Reading the YebG surface with a nanobody

A tyrosine is the only aromatic residue in this site on a bacterial YebG family protein. It sits on a strand rich in valine, beside a helix studded with charged side chains. Here we follow a nanobody through a series of changes against that surface. All structures and outcomes are computed predictions, and none comes from an experiment.

The target sequence: MAVITKYVVVRNGVELDKEFLVKKEAEAYDKMLDAAENLAAFIKDRDLDIELEDSTVDAISVFLAKNGPEVVRILKGLKPMEAPAKKPQAKNGETQEVAVKKKAPAAKTGPKGK

The starting nanobody: DVQLVESGGGLVQPGGSLRLSCAASGFSLSRYSTGWFRQAPGKEREFIGAITKKKRILFYAVSEWGRFTISRDNSKNTLYLQMNSLRPEDTAVYYCAASRGDINPSGSGIDYWGQGTLVTVSS

In silico complex, binder last:
């Protein structure tokens, strides 16, 4: 019955590297990228007294969009949540960062328990 | 008046590559979710992959992960399927499909089907 599928977000005709097994996660990622584009456009349209490259604005905008709920908390005067780690050149999926729970790296067996 | 026409099928040796095209006439692919299916002799039609109408999401059957790539060129009103590392079991008639809604991997709800193009992978 169900065909197991993988989803990839496409922007400007380019497949992004991030892969999803759940369509809603791909859609959420795509919406986050829309927000990032809106943030970047907002920043670039304003008369900032700072010299910034477009690529730097884009990267910051993606970071803010990925952390939208926390950014909203900060704008409301709440303290930011504790930073997860310094930026020690993330080694792409270091086991100690995301795989704290000994889960099998391949989700082939499907978490179908439910 | 409305149709999808696949082309680019043929005989290819195992390990080879082939690029299929699906040209739409009578309507604009940009308003449709579009994808590829195939049917091998004596087997049920199976889903390969699809791209959403705004081209923001691609999805593939896991069995085809990494070997097949779907793209769409709205200026040419054409959907493509690039197939690499072909195997004899990829021998099938390949169909393109278009739907106003999301493409369902089951094939239900498809508004337009092409007539198919035969791909034969044999040494």
């Amino acid at each position: 019955m169900a065909v197991i599928t993988k989803y990839v977000v496409v922007r400007n005709g380019v497949e992004l590297d991030k892969e999803f097994l759940v369509k809603k996660e791909a859609e959420a990622y795509d919406k986050m990228l829309d927000a990032a584009e809106n943030l970047a456009a907002f920043i670039k349209d304003r008369d900032l007294d700072i010299e910034l490259e477009d690529s730097t604005v884009d990267a910051i905008s993606v970071f803010l969009a990925k952390n939208g709920p926390e950014v909203v908390r900060i704008l409301k005067g709440l303290k930011p949540m504790e930073a997860p780690a310094k930026k020690p050149q993330a080694k792409n999926g270091e086991t100690q960062e995301v795989a704290v729970k000994k889960k099998a790296p391949a989700a082939k067996t499907g978490p179908k328990g439910k | 008046d409305v149709q999808l026409v696949e082309s680019g099928g043929g005989l290819v040796q195992p390990g080879g590559s082939l690029r299929l095209s699906c040209a739409a006439s009578g309507f604009s692919l940009s308003r449709y979710s579009t994808g590829w299916f195939r049917q091998a002799p004596g087997k049920e039609r199976e889903f390969i992959g699809a791209i959403t109408k705004k081209k923001r999401i691609l999805f593939y059957a896991v069995s085809e992960w990494g070997r097949f790539t779907i793209s769409r060129d709205n200026s040419k009103n054409t959907l493509y399927l690039q197939m690499n590392s072909l195997r004899p079991e990829d021998t099938a008639v390949y169909y393109c499909a278009a739907s106003r809604g999301d493409i369902n991997p089951s094939g239900s709800g498809i508004d337009y089907w092409g007539q198919g193009t035969l791909v034969t992978v044999s040494s």

Numbering runs sequentially along each chain, without an antibody scheme. Each step changes the nanobody and is compared with the parent sequence, meaning the best design so far.

What happens on changing arginine 56 to glutamine and isoleucine 57 to alanine, both in the CDR2 loop? Prediction: a large loss. Arg56 forms salt bridges with the target's Asp30 and Asp34, while Ile57 rests against its Tyr7, Ala26 and Glu27. The variant cannot be placed reliably, perhaps because it gives up both charge and packing.

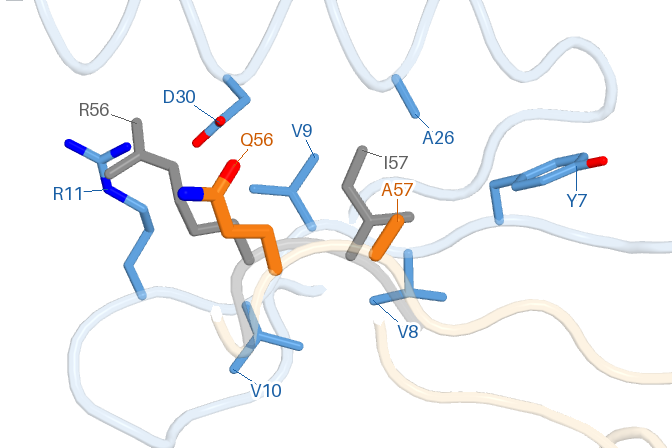
Arginine 56 to glutamine and isoleucine 57 to alanine, overlaid on the parent pose near target Tyr7 and Asp30, with old side chains gray, new ones orange and target residues blue. In every panel, a dashed line is a polar contact in that particular model; only those that persist from model to model count as bonds in the text.

What about arginine 56 to tyrosine alone? Prediction: a far weaker binder. No dependable pose emerges. A neutral ring cannot replace arginine's salt bridges to the helix, which probably explains the loss.

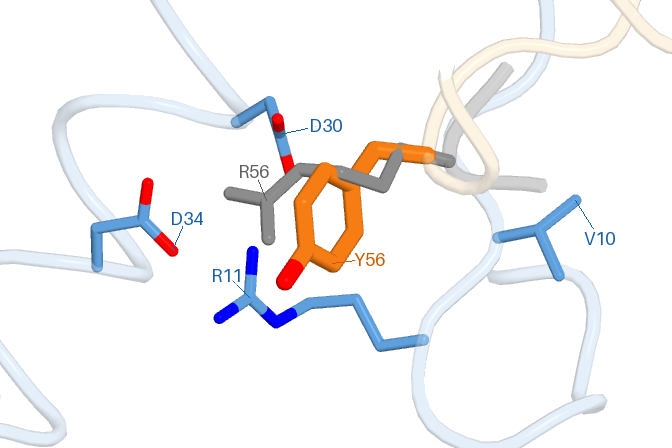
Arginine 56 to tyrosine, with target Val10, Arg11, Asp30 and Asp34.

Next door in CDR2, how does lysine 55 to aspartate fare? Prediction: the change improves binding, and it joins the parent sequence. Either side chain only grazes the target's Val10, and the nanobody's Tyr60 loses its hydrogen bond to target Glu15, so the contacts do not explain the gain.

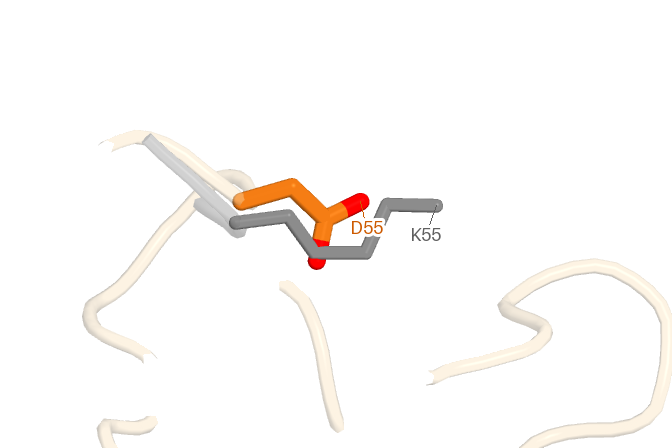
Lysine 55 to aspartate, with no target residue near enough to show.

What follows from leucine 58 to tyrosine with phenylalanine 59 to aspartate? Prediction: strongly deleterious. In the parent's CDR2, Leu58 pairs its backbone with target Val8 and leans on Val10 and Glu15, while Phe59 lies against target Tyr7. Swapping that ring for a charge may be costly, but the new pose is uncertain and either change could be responsible.

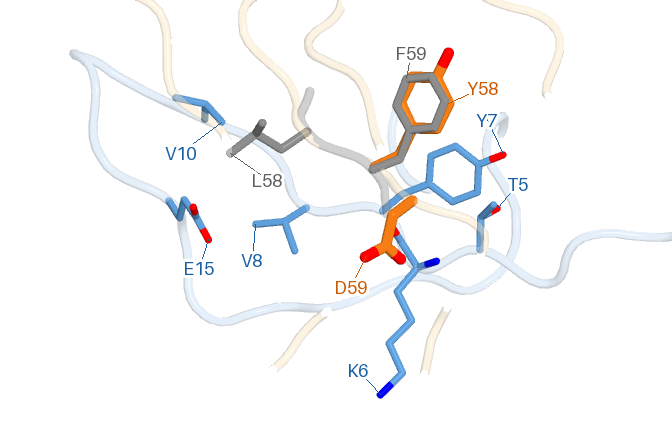
Leucine 58 to tyrosine and phenylalanine 59 to aspartate, overlaid on the parent pose near target Tyr7, Val10 and Glu15.

How about aspartate 55 to isoleucine? Prediction: binding is severely impaired. The variant has no reliable placement, an effect that aspartate's faint contact with target Val10 cannot account for.

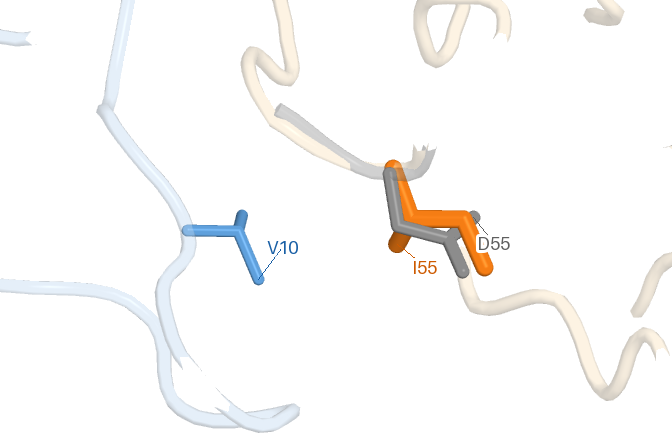
Aspartate 55 to isoleucine, beside target Val10.

What if we change aspartate 55 to alanine and leucine 58 to lysine? Prediction: a stronger binder, and both changes carry forward. Lys58 preserves leucine's backbone pairing and packing while adding a salt bridge to target Glu15, and the nanobody's Tyr60 regains its hydrogen bond there. Lysine plausibly suits this spot because it offers a greasy stem with a charged tip. Ala55 only brushes target Val10, though its contribution cannot be separated.

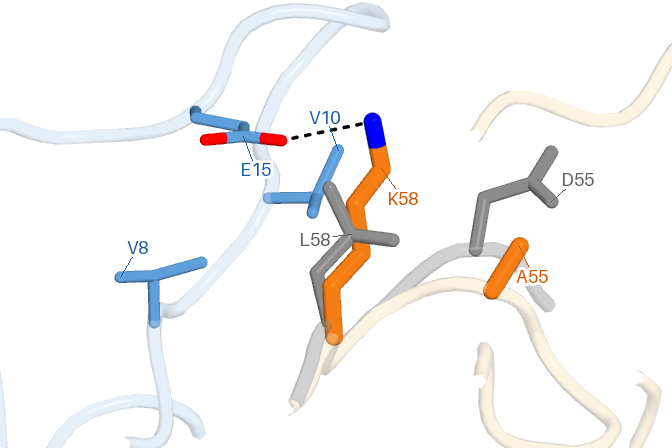
Aspartate 55 to alanine and leucine 58 to lysine, with target Val8, Val10 and Glu15.

What comes of serine 33 to glutamate, in CDR1, with phenylalanine 59 to glutamine? Prediction: a gain, so both enter the parent sequence. Ser33 has no steady partner, whereas Glu33 forms a salt bridge with target Lys23, against which the nanobody's Asp102 now also packs. Gln59 keeps contact with target Tyr7, reaches Thr5 and hydrogen-bonds to both. An amide is a natural partner for these hydroxyl-bearing residues, and either change may contribute.

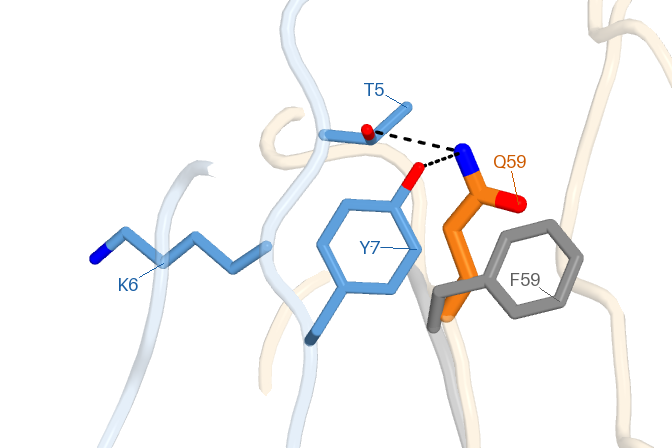
Phenylalanine 59 to glutamine, with target Thr5, Lys6 and Tyr7.

How does this parent take alanine 55 to tyrosine and arginine 56 to glutamine? Prediction: the pair is harmful. Tyr55 hardly meets the target. Gln56 retains the backbone hydrogen bond to target Val10 and still touches Asp30, but the salt bridges disappear. Their loss seems to outweigh any relief from removing a positive charge near target Arg11.

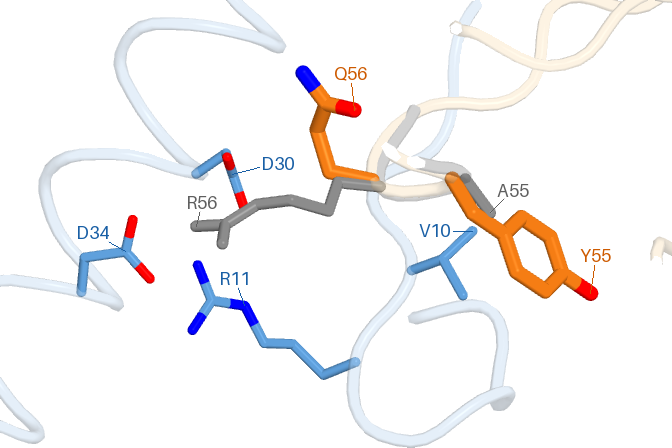
Alanine 55 to tyrosine and arginine 56 to glutamine, with target Val10, Arg11, Asp30 and Asp34.

And glutamate 33 to tryptophan with lysine 58 to leucine? Prediction: a much weaker binder. Trp33 lies against target Lys23, and Leu58 against target Val10 and Glu15, yet neither can form a salt bridge. The framework's Trp65 also loses contact with target Lys6. Packing alone appears a poor substitute for paired charges.

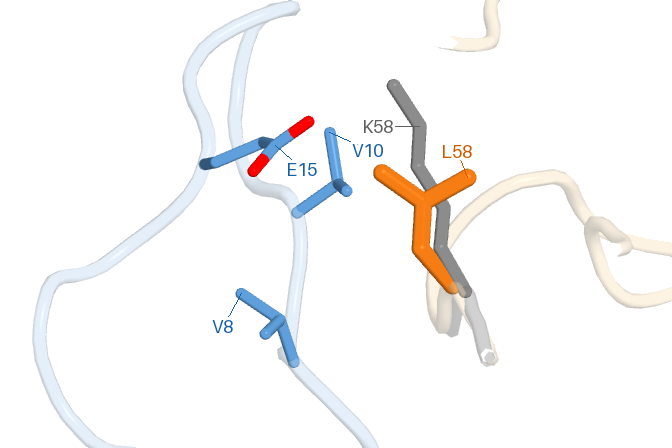
Lysine 58 to leucine, with target Val8, Val10 and Glu15.

What do arginine 56 to serine and isoleucine 57 to leucine do? Prediction: they impair binding. Ser56 offers target Asp30 a hydrogen bond in place of arginine's salt bridges, and Leu57 trades target Tyr7 and Glu27 for Val9. The nanobody's Glu33 also loses its salt bridge. A new one between nanobody Lys54 and target Asp34 apparently does not compensate.

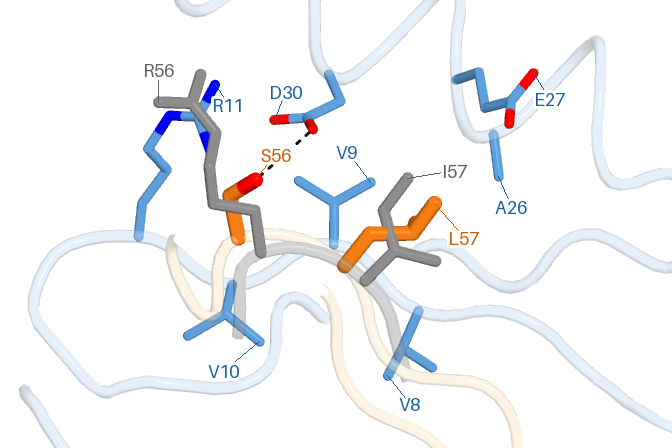
Arginine 56 to serine and isoleucine 57 to leucine, near target Val9, Ala26, Glu27 and Asp30.

What is the effect of threonine 52 to serine, in CDR2, with proline 105 to threonine, in CDR3? Prediction: about neutral, and the parent sequence stays. Ser52 gives up only a glancing contact with target Lys23, and Thr105 sits against target Val3 as proline does.

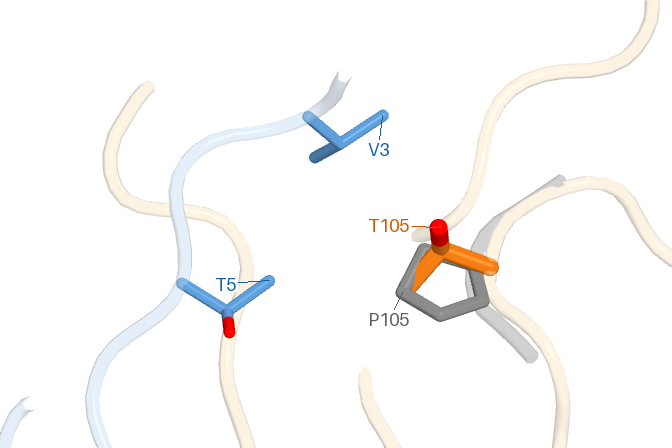
Proline 105 to threonine, with target Val3 and Thr5.

What about threonine 52 to proline with glutamine 59 to valine? Prediction: a loss. Val59 still touches target Thr5 and Tyr7, but its side chain cannot hydrogen-bond to them. Pro52 has no steady target contact and might alter the loop's shape, so the cost could come from either position.

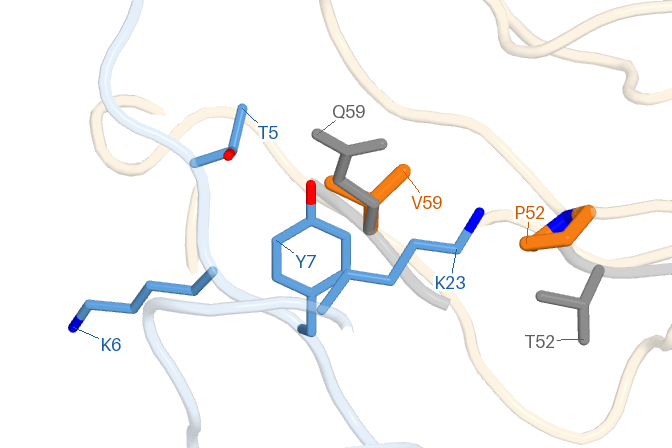
Threonine 52 to proline and glutamine 59 to valine, near target Thr5, Tyr7 and Lys23.

In CDR3, how does aspartate 102 to glutamine compare? Prediction: harmless, with no clear gain, so aspartate remains. The salt bridge to target Lys23 becomes a hydrogen bond, and packing persists. A neutral polar partner may suffice while the nanobody's Glu33 supplies a negative charge.

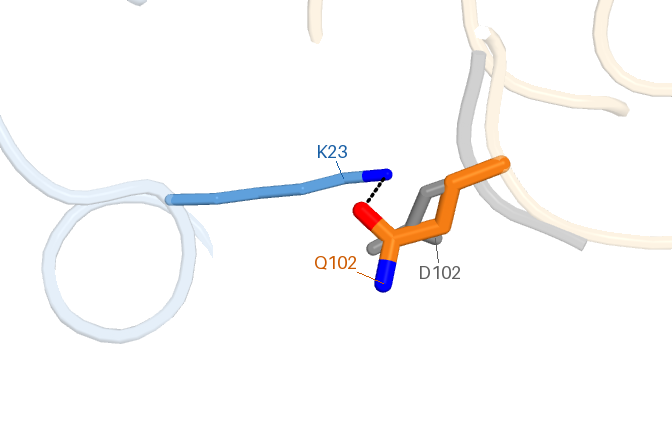
Aspartate 102 to glutamine, beside target Lys23.

What if the changes are glutamate 33 to lysine and isoleucine 57 to tyrosine? Prediction: very harmful. Lys33 puts a positive charge beside target Lys23, likely turning attraction into repulsion. The bulkier Tyr57 leaves target Tyr7 and hydrogen-bonds to Asp30, against which the nanobody's Arg56 no longer packs.

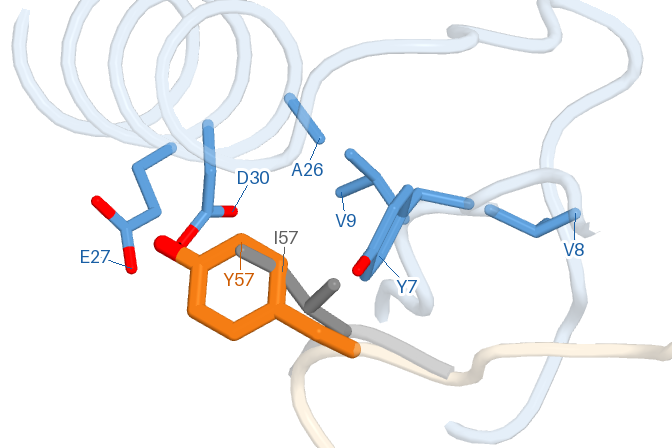
Isoleucine 57 to tyrosine, near target Tyr7, Val9, Ala26 and Asp30.

How do lysine 58 to tyrosine and aspartate 102 to tryptophan fare? Prediction: a large loss. Tyr58 keeps the backbone pairing but loses target Glu15, and Trp102 scarcely reaches target Lys23. Neither ring appears to make up for the salt bridge it removes.

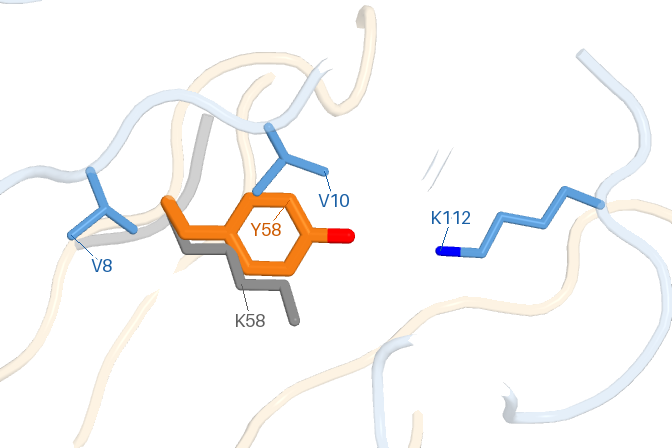
Lysine 58 to tyrosine, with the parent overlaid on the new pose near target Val8, Val10 and Lys112.

What results from isoleucine 57 to threonine with aspartate 102 to methionine? Prediction: binding is greatly impaired. The smaller Thr57 holds on to target Tyr7 but loses Ala26 and Glu27, while Met102 makes little contact with target Lys23. Together they probably loosen the grip on the helix.

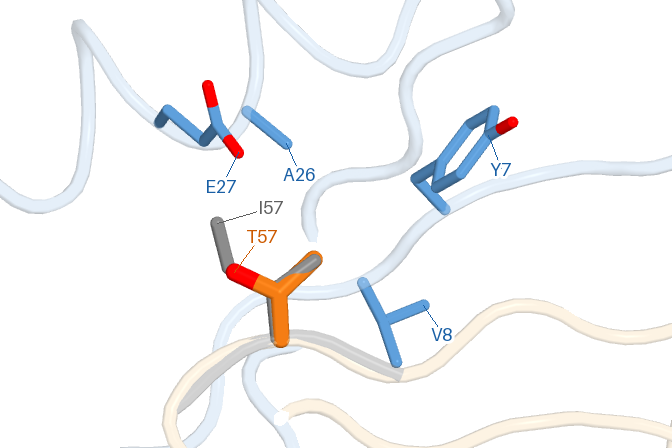
Isoleucine 57 to threonine, with target Tyr7, Val8, Ala26 and Glu27.

The best design overall comes from the seventh step. It differs from the start by carrying Glu33, Ala55, Lys58 and Gln59, and is expected to be a much stronger binder.

Its sequence: DVQLVESGGGLVQPGGSLRLSCAASGFSLSRYETGWFRQAPGKEREFIGAITKKARIKQYAVSEWGRFTISRDNSKNTLYLQMNSLRPEDTAVYYCAASRGDINPSGSGIDYWGQGTLVTVSS

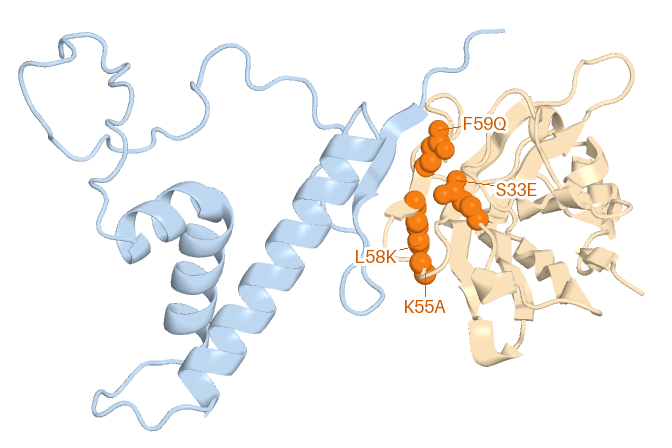
The whole final complex, with the target pale blue, the nanobody pale orange and side chains that differ from the start as orange spheres.

So what does this target want? The predictions favor a nanobody that pairs its backbone along the target's strand through positions 56, 58, 60 and 62, supported by packing from the framework's Phe47 and Trp65, which these steps never vary. Around that spine they favor complementary charges: Arg56 for target Asp30 and Asp34, Lys58 for target Glu15, and Glu33 for target Lys23, with aspartate or glutamine at 102 alongside. Near the target's Tyr7, they prefer hydrophobic Ile57 spanning strand and helix, and hydrogen-bonding Gln59.

The predictions argue against removing Arg56, placing isoleucine at 55, reshaping Ile57, facing target Lys23 with a positive charge, or trading salt bridges for aromatic bulk. The first two warnings rest on single changes, while the rest come from pairs and are less certain.